# Side-chain preferences at a nanobody–acylphosphatase interface

An exposed β-sheet poses a mixed chemical problem: a binder must cover hydrophobic side chains while accommodating the charges and backbone polar groups beside them. The sheet here belongs to an acylphosphatase from Pseudomonadota, and the binder is a nanobody of 116 residues. All structures are computed, and each verdict on binding is a prediction drawn from a modeled interface, not a measurement.

Target sequence: MARTVHVIVFGKVQGVGYRAWTEYKARMAGLSGWVRNRRDGTVEALFSGEPDVVDAMAQACSRGPRLSAVEDVVTTEREEEPAPGFQVLPTA

Starting nanobody: EVQLVESGGGLVQPGRSLTLSCAASGFLSRYKVVGWYRQAPGKQRELVAAITSVIAYYADSVKGRFTISRDNAKNSIYLQMNSLRPEDTALYYCAAELKRLSKTYWGQGTQVTVSS

Predicted structure:
């Protein structure tokens, strides 16, 4: 049964390759969803797929790419399932 | 031990305002992120707003209408809700994550009902 989580990442997480890193990791893990920057300085993502894989991806977001300095990650379950594939969305 | 107690919910007409409060046990500095969630009947709990010491996040559905704040002196987290709509009707929960445990603690919730 697929699991969908919404993730908000706080910290030094924009301008450090976070979205590209997220897209790469999510695609390699076979996850559906998206990632985007937000104008408030956070990174927002949605991950959907096998529960253990989704949990591992959310946990990886606490580390992020090498240049990032992640302070906090907020994860919330969602009911919706995104279209197959993983996208980088426009800044919101 | 972590205790979170919400208050300020109630029945209000559309377009009105409410302020929710969450009293946290101990010092707020012990929490790395604090936030408000809501759960409408038949729906999963959703994140409404979250705040760190530096940055506030708002869900798109409430951005521009709701403001989250924290008051370290009073060990309290607030949600100012303006321009309330019927779709804001939900049980609102305060949640907090301790810096050292990476565990989220939840209050019991306060009901907000927006109806004519």
């Amino acid at each position: 049964m697929a699991r969908t989580v919404h993730v908000i990442v706080f910290g030094k997480v924009q301008g450090v390759g976070y979205r590209a890193w997220t897209e790469y990791k999510a695609r390699m893990a076979g996850l559906s969803g998206w990632v985007r920057n937000r104008r408030d300085g956070t990174v927002e993502a949605l991950f959907s797929g096998e529960p253990d894989v989704v949990d591992a991806m959310a946990q990886a977001c606490s580390r992020g790419p090498r240049l990032s300095a992640v302070e906090d990650v907020v994860t919330t379950e969602r009911e919706e399932e995104p279209a197959p594939g993983f996208q980088v969305l426009p800044t919101a | 031990e972590v205790q979170l107690v919400e208050s300020g919910g109630g029945l209000v007409q559309p377009g009105r305002s409410l302020t929710l409060s969450c009293a946290a046990s101990g010092f707020l500095s012990r929490y790395k992120v604090v936030g408000w969630y809501r759960q409408a009947p038949g729906k999963q709990r959703e994140l409404v707003a979250a705040i760190t010491s530096v940055i506030a996040y708002y869900a798109d559905s409430v951005k521009g209408r709701f403001t989250i704040s924290r008051d370290n002196a009073k060990n309290s987290i607030y949600l100012q809700m303006n321009s309330l709509r019927p779709e804001d009707t939900a049980l609102y929960y305060c949640a907090a994550e301790l810096k050292r445990l990476s565990k989220t603690y939840w209050g019991q919730g306060t009901q907000v009902t927006v109806s004519s």

Numbering is sequential along each chain, not an antibody scheme, and residues belong to the binder unless marked as the target's. At the start, CDR2 covers target I8 and F10, CDR1 meets target D72 and V74, and framework D60 forms salt bridges with target R36 and R38. Each variant carries script-chosen replacements and is compared with its parent, the best design up to that point.

## CDR2 and the hydrophobic patch

I55Q replaces a CDR2 isoleucine that rests against target F10. In terms of binding, the variant is predicted to be far superior to the start, and it becomes the parent. Q55 keeps that contact and hydrogen-bonds to the backbone of target G11 and G41, while A50 gains contact with target F10 and T52 bonds to target E71. The amide probably helps by satisfying backbone groups that isoleucine cannot.

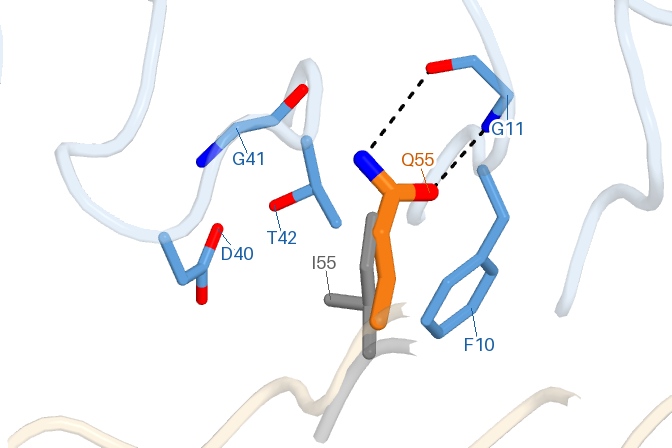
I55Q beside target F10, G11 and G41, with the old side chain gray, the new one orange and target residues blue. The close-ups each come from a single predicted structure, whose polar contacts are dashed; the text counts only contacts that most of the models share.

A50L and T52D together change two CDR2 residues that touch target F10, with T52 also bonded to target E71. The predicted annotation is strongly affinity-reducing, and the parent stays. No reliable binding geometry emerges, so there are no contacts to interpret. Crowding by leucine and repulsion between aspartate and target E71 are both plausible.

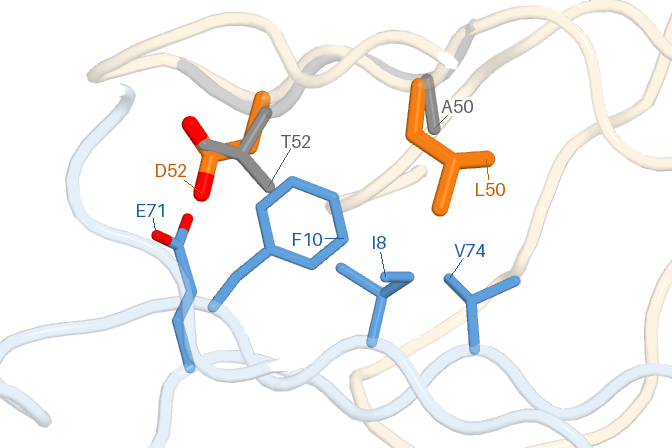
A50L and T52D, overlaid on the parent's pose, near target F10, E71 and V74.

Y57L replaces the CDR2 tyrosine that lies across target I8, F10 and R38. For this variant, computed affinity declines sharply, and tyrosine is kept. The complex cannot be modeled with confidence. A shorter, branched side chain may be unable to cover the surface that a flat ring spans.

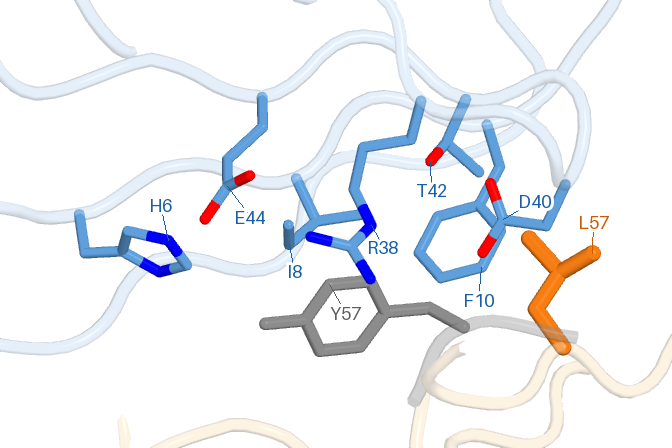
Y57L with target I8, F10 and R38.

## The acidic strand and the adjoining CDR2 surface

E97R reverses the charge of a CDR3 glutamate lying near target D72, another acid. Against the parent, predicted binding is stronger, and the replacement is carried forward. R97 forms a salt bridge with target D72 and bonds to the backbone of target V73, while K99 gains bonds to the backbone of target V70 and E71. Turning repulsion into attraction likely outweighs the accompanying losses: K32's contact with target D72 and T52's bond to target E71.

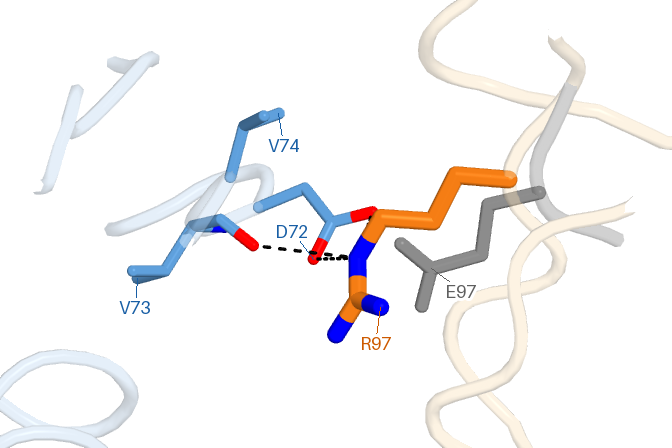
E97R with target D72, V73 and V74.

Y57L is next made in the R97 parent, again removing the ring from target I8, F10 and R38. The modeled binder is far inferior to the parent, which is retained. Once more no dependable pose is found, suggesting that the new salt bridge cannot make up for the ring.

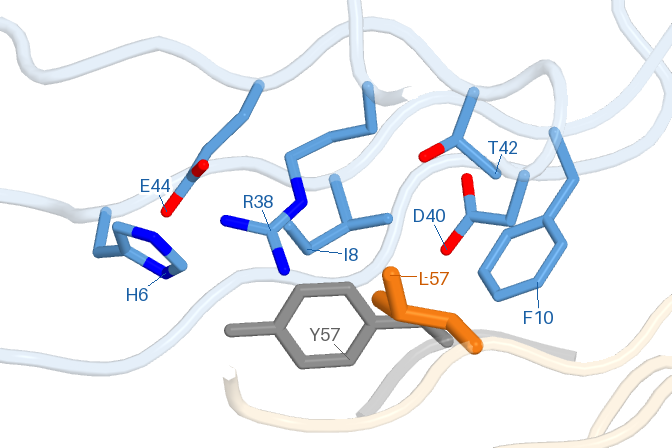
Y57L among target I8, F10, R38 and their neighbors.

K32N and T52S alter a CDR1 lysine that only grazes target E71 and a threonine that contacts target F10 and E71. The pair is predicted to be affinity-enhancing and joins the parent. S52 stays against target F10, and both S52 and S53 now hydrogen-bond to target E71. N32 remains peripheral, and Q55 loses contact with target F10. The smaller serine may let the loop settle against the glutamate, but neither replacement can be credited alone.

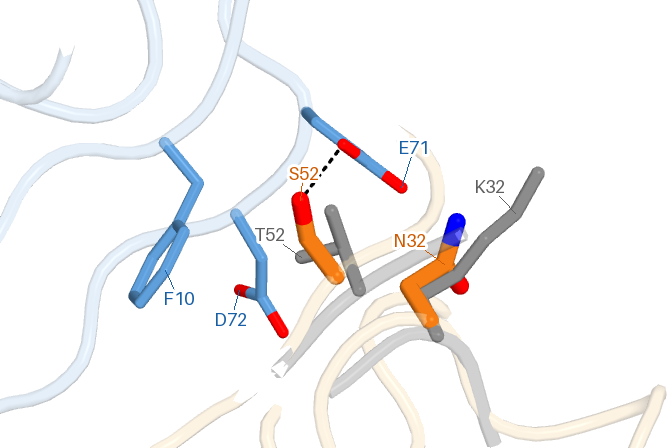
K32N and T52S with target F10, E71 and D72.

V54Y enlarges a CDR2 valine in marginal contact with target E71. Predicted affinity holds about steady, and valine is kept. Y54 lies against target G11 and bonds to the backbone of target G11 and K12. These added contacts do not explain the unchanged result, though such bonds may merely replace those made with water.

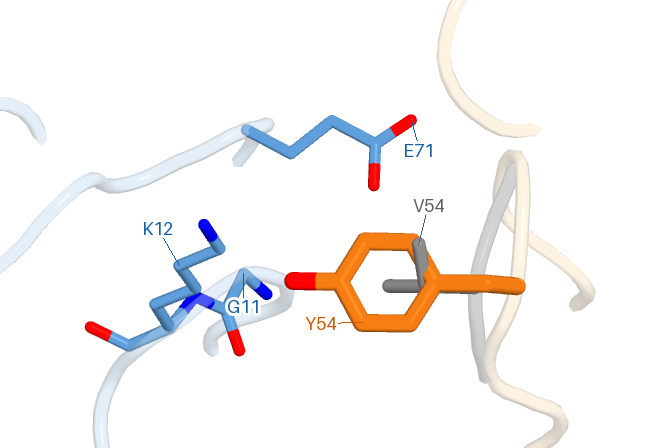
V54Y with target G11, K12 and E71.

Y57R and Y58W replace the ring over target I8, F10 and R38 and its neighbor, whose backbone bonds to target R38. Relative to the parent, computed binding is far weaker, and neither is kept. R57 retains those contacts and adds salt bridges to target D40 and E44, but brings positive charge close to target R38. W58 lacks the backbone bond, and framework Y37 and Q44 lose contacts with target T76, R78 and E79. Repulsion or a shifted pose may outweigh the new ion pairs.

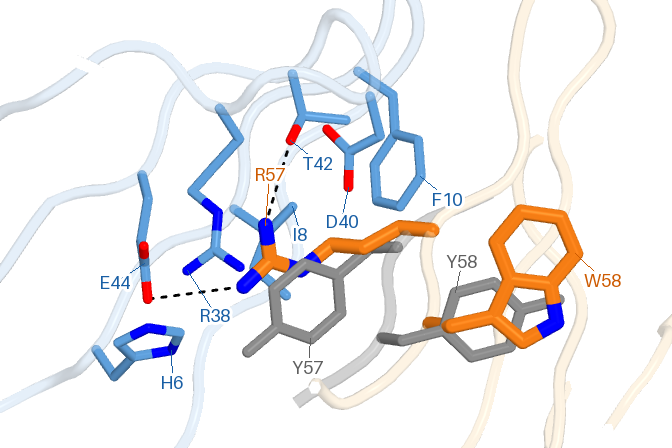
Y57R and Y58W with target F10, R38, D40 and E44.

A50L, now alone, enlarges the alanine that sits against target F10. It presumably makes the binder inferior to the parent in predicted affinity, so alanine stays. L50 touches target F10 and V74, but Y37 and Q44 lose contact with target T76 and R78, respectively. The extra bulk may prop the framework away from the sheet.

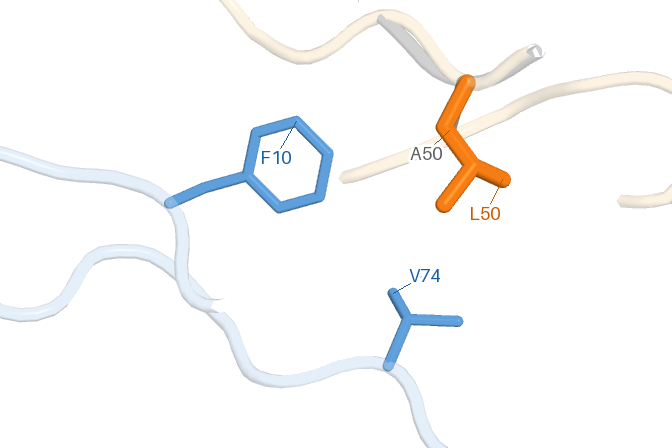
A50L with target F10 and V74.

## CDR3 and CDR1 around target D72

R97Y replaces the arginine that pairs with target D72, touches target V74 and bonds to the backbone of target V73. The computed effect is affinity-reducing, and arginine is retained. Y97 still contacts this strand and keeps the backbone bond, but the salt bridge disappears, as does K99's bond to target E71. New bonds from N32 and Y37 apparently do not compensate. Together with E97R, this suggests that positive charge matters here.

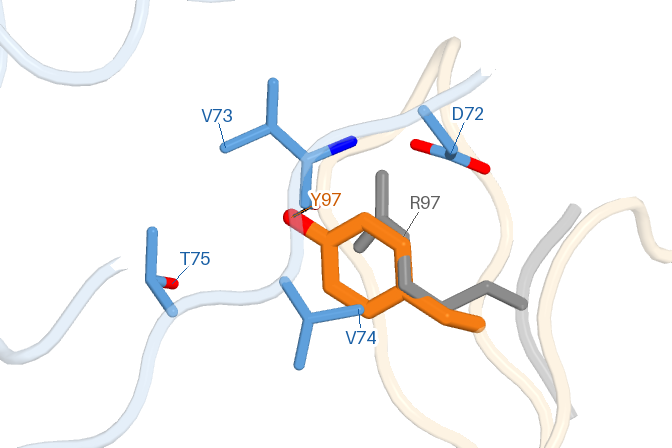
R97Y with target D72, V73 and V74.

N32R puts a long cation in place of an asparagine that only brushes target E71 and D72. Modeled affinity declines, and the parent is unchanged. R32 gains a salt bridge with target D72, while R97 and K99 lose their bonds to the backbone of target V70, E71 and V73. A second arginine probably competes with CDR3 for the same short stretch of strand.

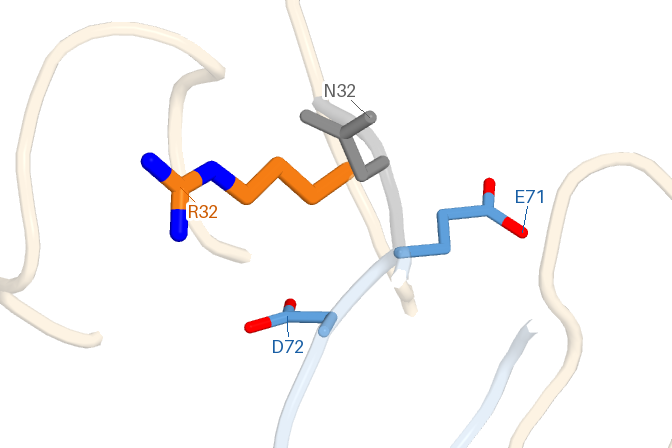
N32R with target E71 and D72.

## The surface around target F10 and E71

S52A and Y57F each remove a hydroxyl, one from the serine that touches target F10 and bonds to target E71, the other from the ring over target I8, F10 and R38. Variant and parent are roughly equivalent in predicted binding, so the parent stands. A52 keeps the nonpolar contact without the bond, and F57 keeps the ring's contacts and adds target H6. Both hydroxyls appear dispensable, although opposing effects could cancel.

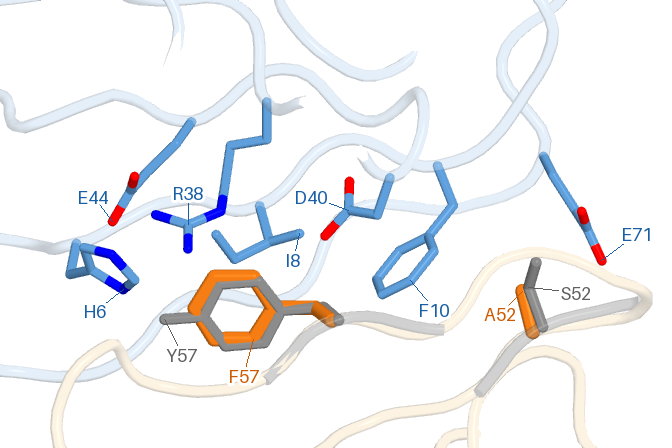
S52A and Y57F with target H6, I8, F10, R38 and E71.

Y57Q substitutes a flexible amide for the ring spanning target I8, F10 and R38. As a binder, this variant is expected to be far inferior to the parent and is set aside. Q57 reaches target I8, F10 and D40 but no longer target R38. Glutamine likely lacks the broad, flat face needed to cover the hydrophobic residues and the arginine together.

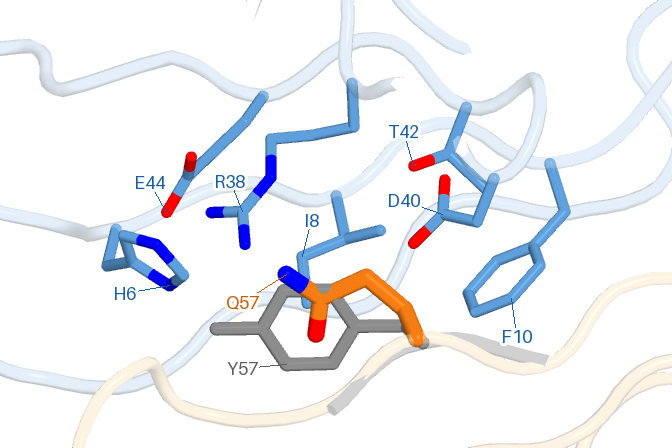
Y57Q with target I8, F10, R38 and D40.

S52E introduces an acid where serine touches target F10 and bonds to target E71. The replacement is predicted to be affinity-reducing and is not kept. E52 contacts both residues, placing like charges together. S53 loses its bonds to target E71, and Y57 loses contact with target F10. Charge repulsion and added bulk probably disturb the loop, and similar repulsion may have contributed in the variant containing T52D.

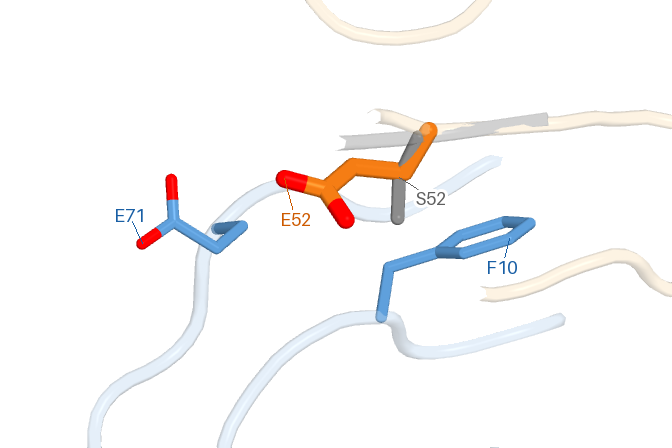
S52E with target F10 and E71.

Y57K exchanges the ring against target I8, F10 and R38 for lysine. Computed affinity falls steeply, and tyrosine remains. K57 touches target I8 and F10 and forms a salt bridge with target D40, but sits near the positive charge of target R38. V33, Y37 and Q44 lose contacts along target V74 to R78. As in the variant containing Y57R, a cation here may unsettle distant parts of the interface.

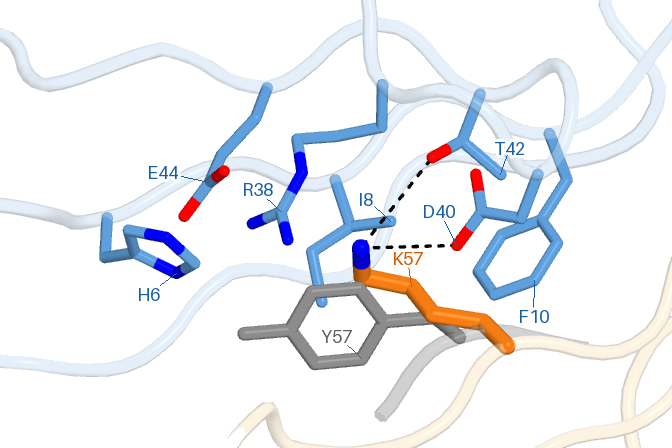
Y57K with target I8, F10, R38 and D40.

Y57W and Y58W enlarge both tyrosines, the first covering target I8, F10 and R38 and the second bonded through its backbone to target R38. Predicted binding is weaker than the parent's, and the pair is dropped. W57 keeps the old contacts and extends to target H6, D40 and E44, while W58 preserves the backbone bond. The contacts do not account for the decline, which cannot be assigned to either replacement.

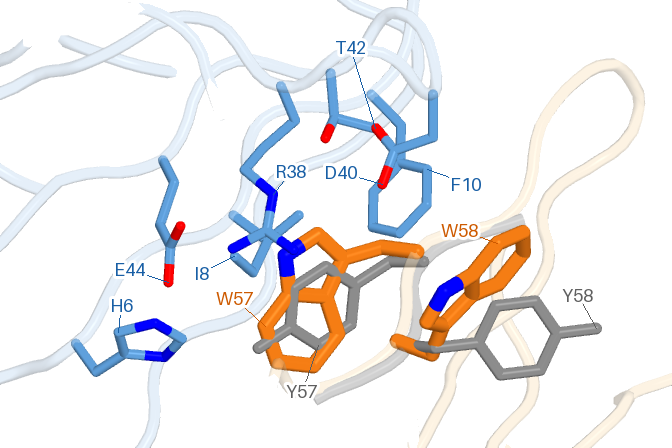
Y57W and Y58W with target H6, I8, F10, R38 and E44.

K99R changes the CDR3 lysine that lies against target E71 and D72 and bonds to the backbone of target V70 and E71. In modeled binding it is about on par with the parent, which keeps lysine. R99 retains only the contact with target D72. The lost bonds carry no evident cost, perhaps because positive charge remains near the acidic strand.

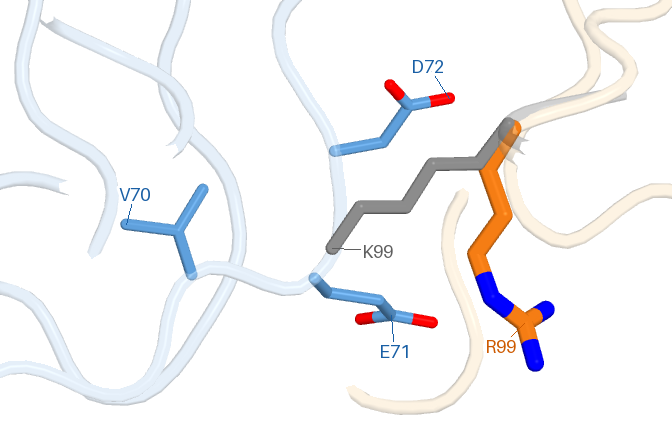
K99R with target V70, E71 and D72.

## The whole interface

The best design overall carries K32N, T52S, I55Q and E97R. It is predicted to bind far better than the start, and its interface is modeled with confidence.

Final nanobody: EVQLVESGGGLVQPGRSLTLSCAASGFLSRYNVVGWYRQAPGKQRELVAAISSVQAYYADSVKGRFTISRDNAKNSIYLQMNSLRPEDTALYYCAARLKRLSKTYWGQGTQVTVSS

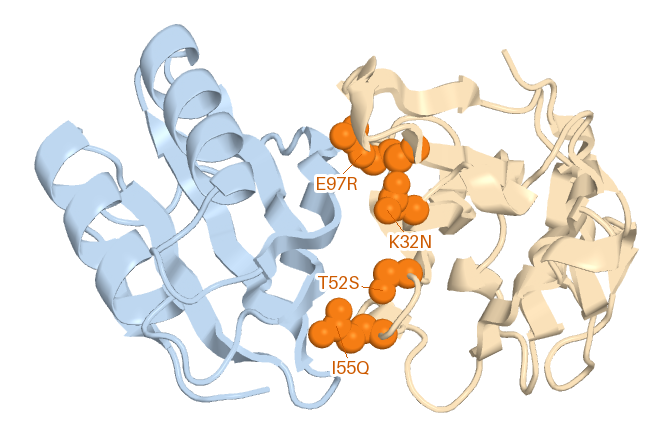
The final complex, with the target pale blue, the binder pale orange and the side chains that differ from the start as orange spheres.

The predictions favor a six-membered aromatic ring at binder position 57, tyrosine or probably phenylalanine, across target I8, F10 and R38. They favor glutamine at 55, bonded to the backbone of target G11 and G41, and arginine at 97, paired with target D72. Small residues suit positions 50 and 52 beside target F10, whereas 54 tolerates tyrosine and 99 accepts lysine or arginine. Framework Y37, Q44 and D60 extend the interface, although no variant replaces them.

The predictions disfavor aliphatic, amide or cationic side chains at 57, bulk at 50, an acid at 52 and arginine at 32. An added salt bridge or a wider contact does not by itself imply better predicted binding, especially when contacts elsewhere on the sheet are given up.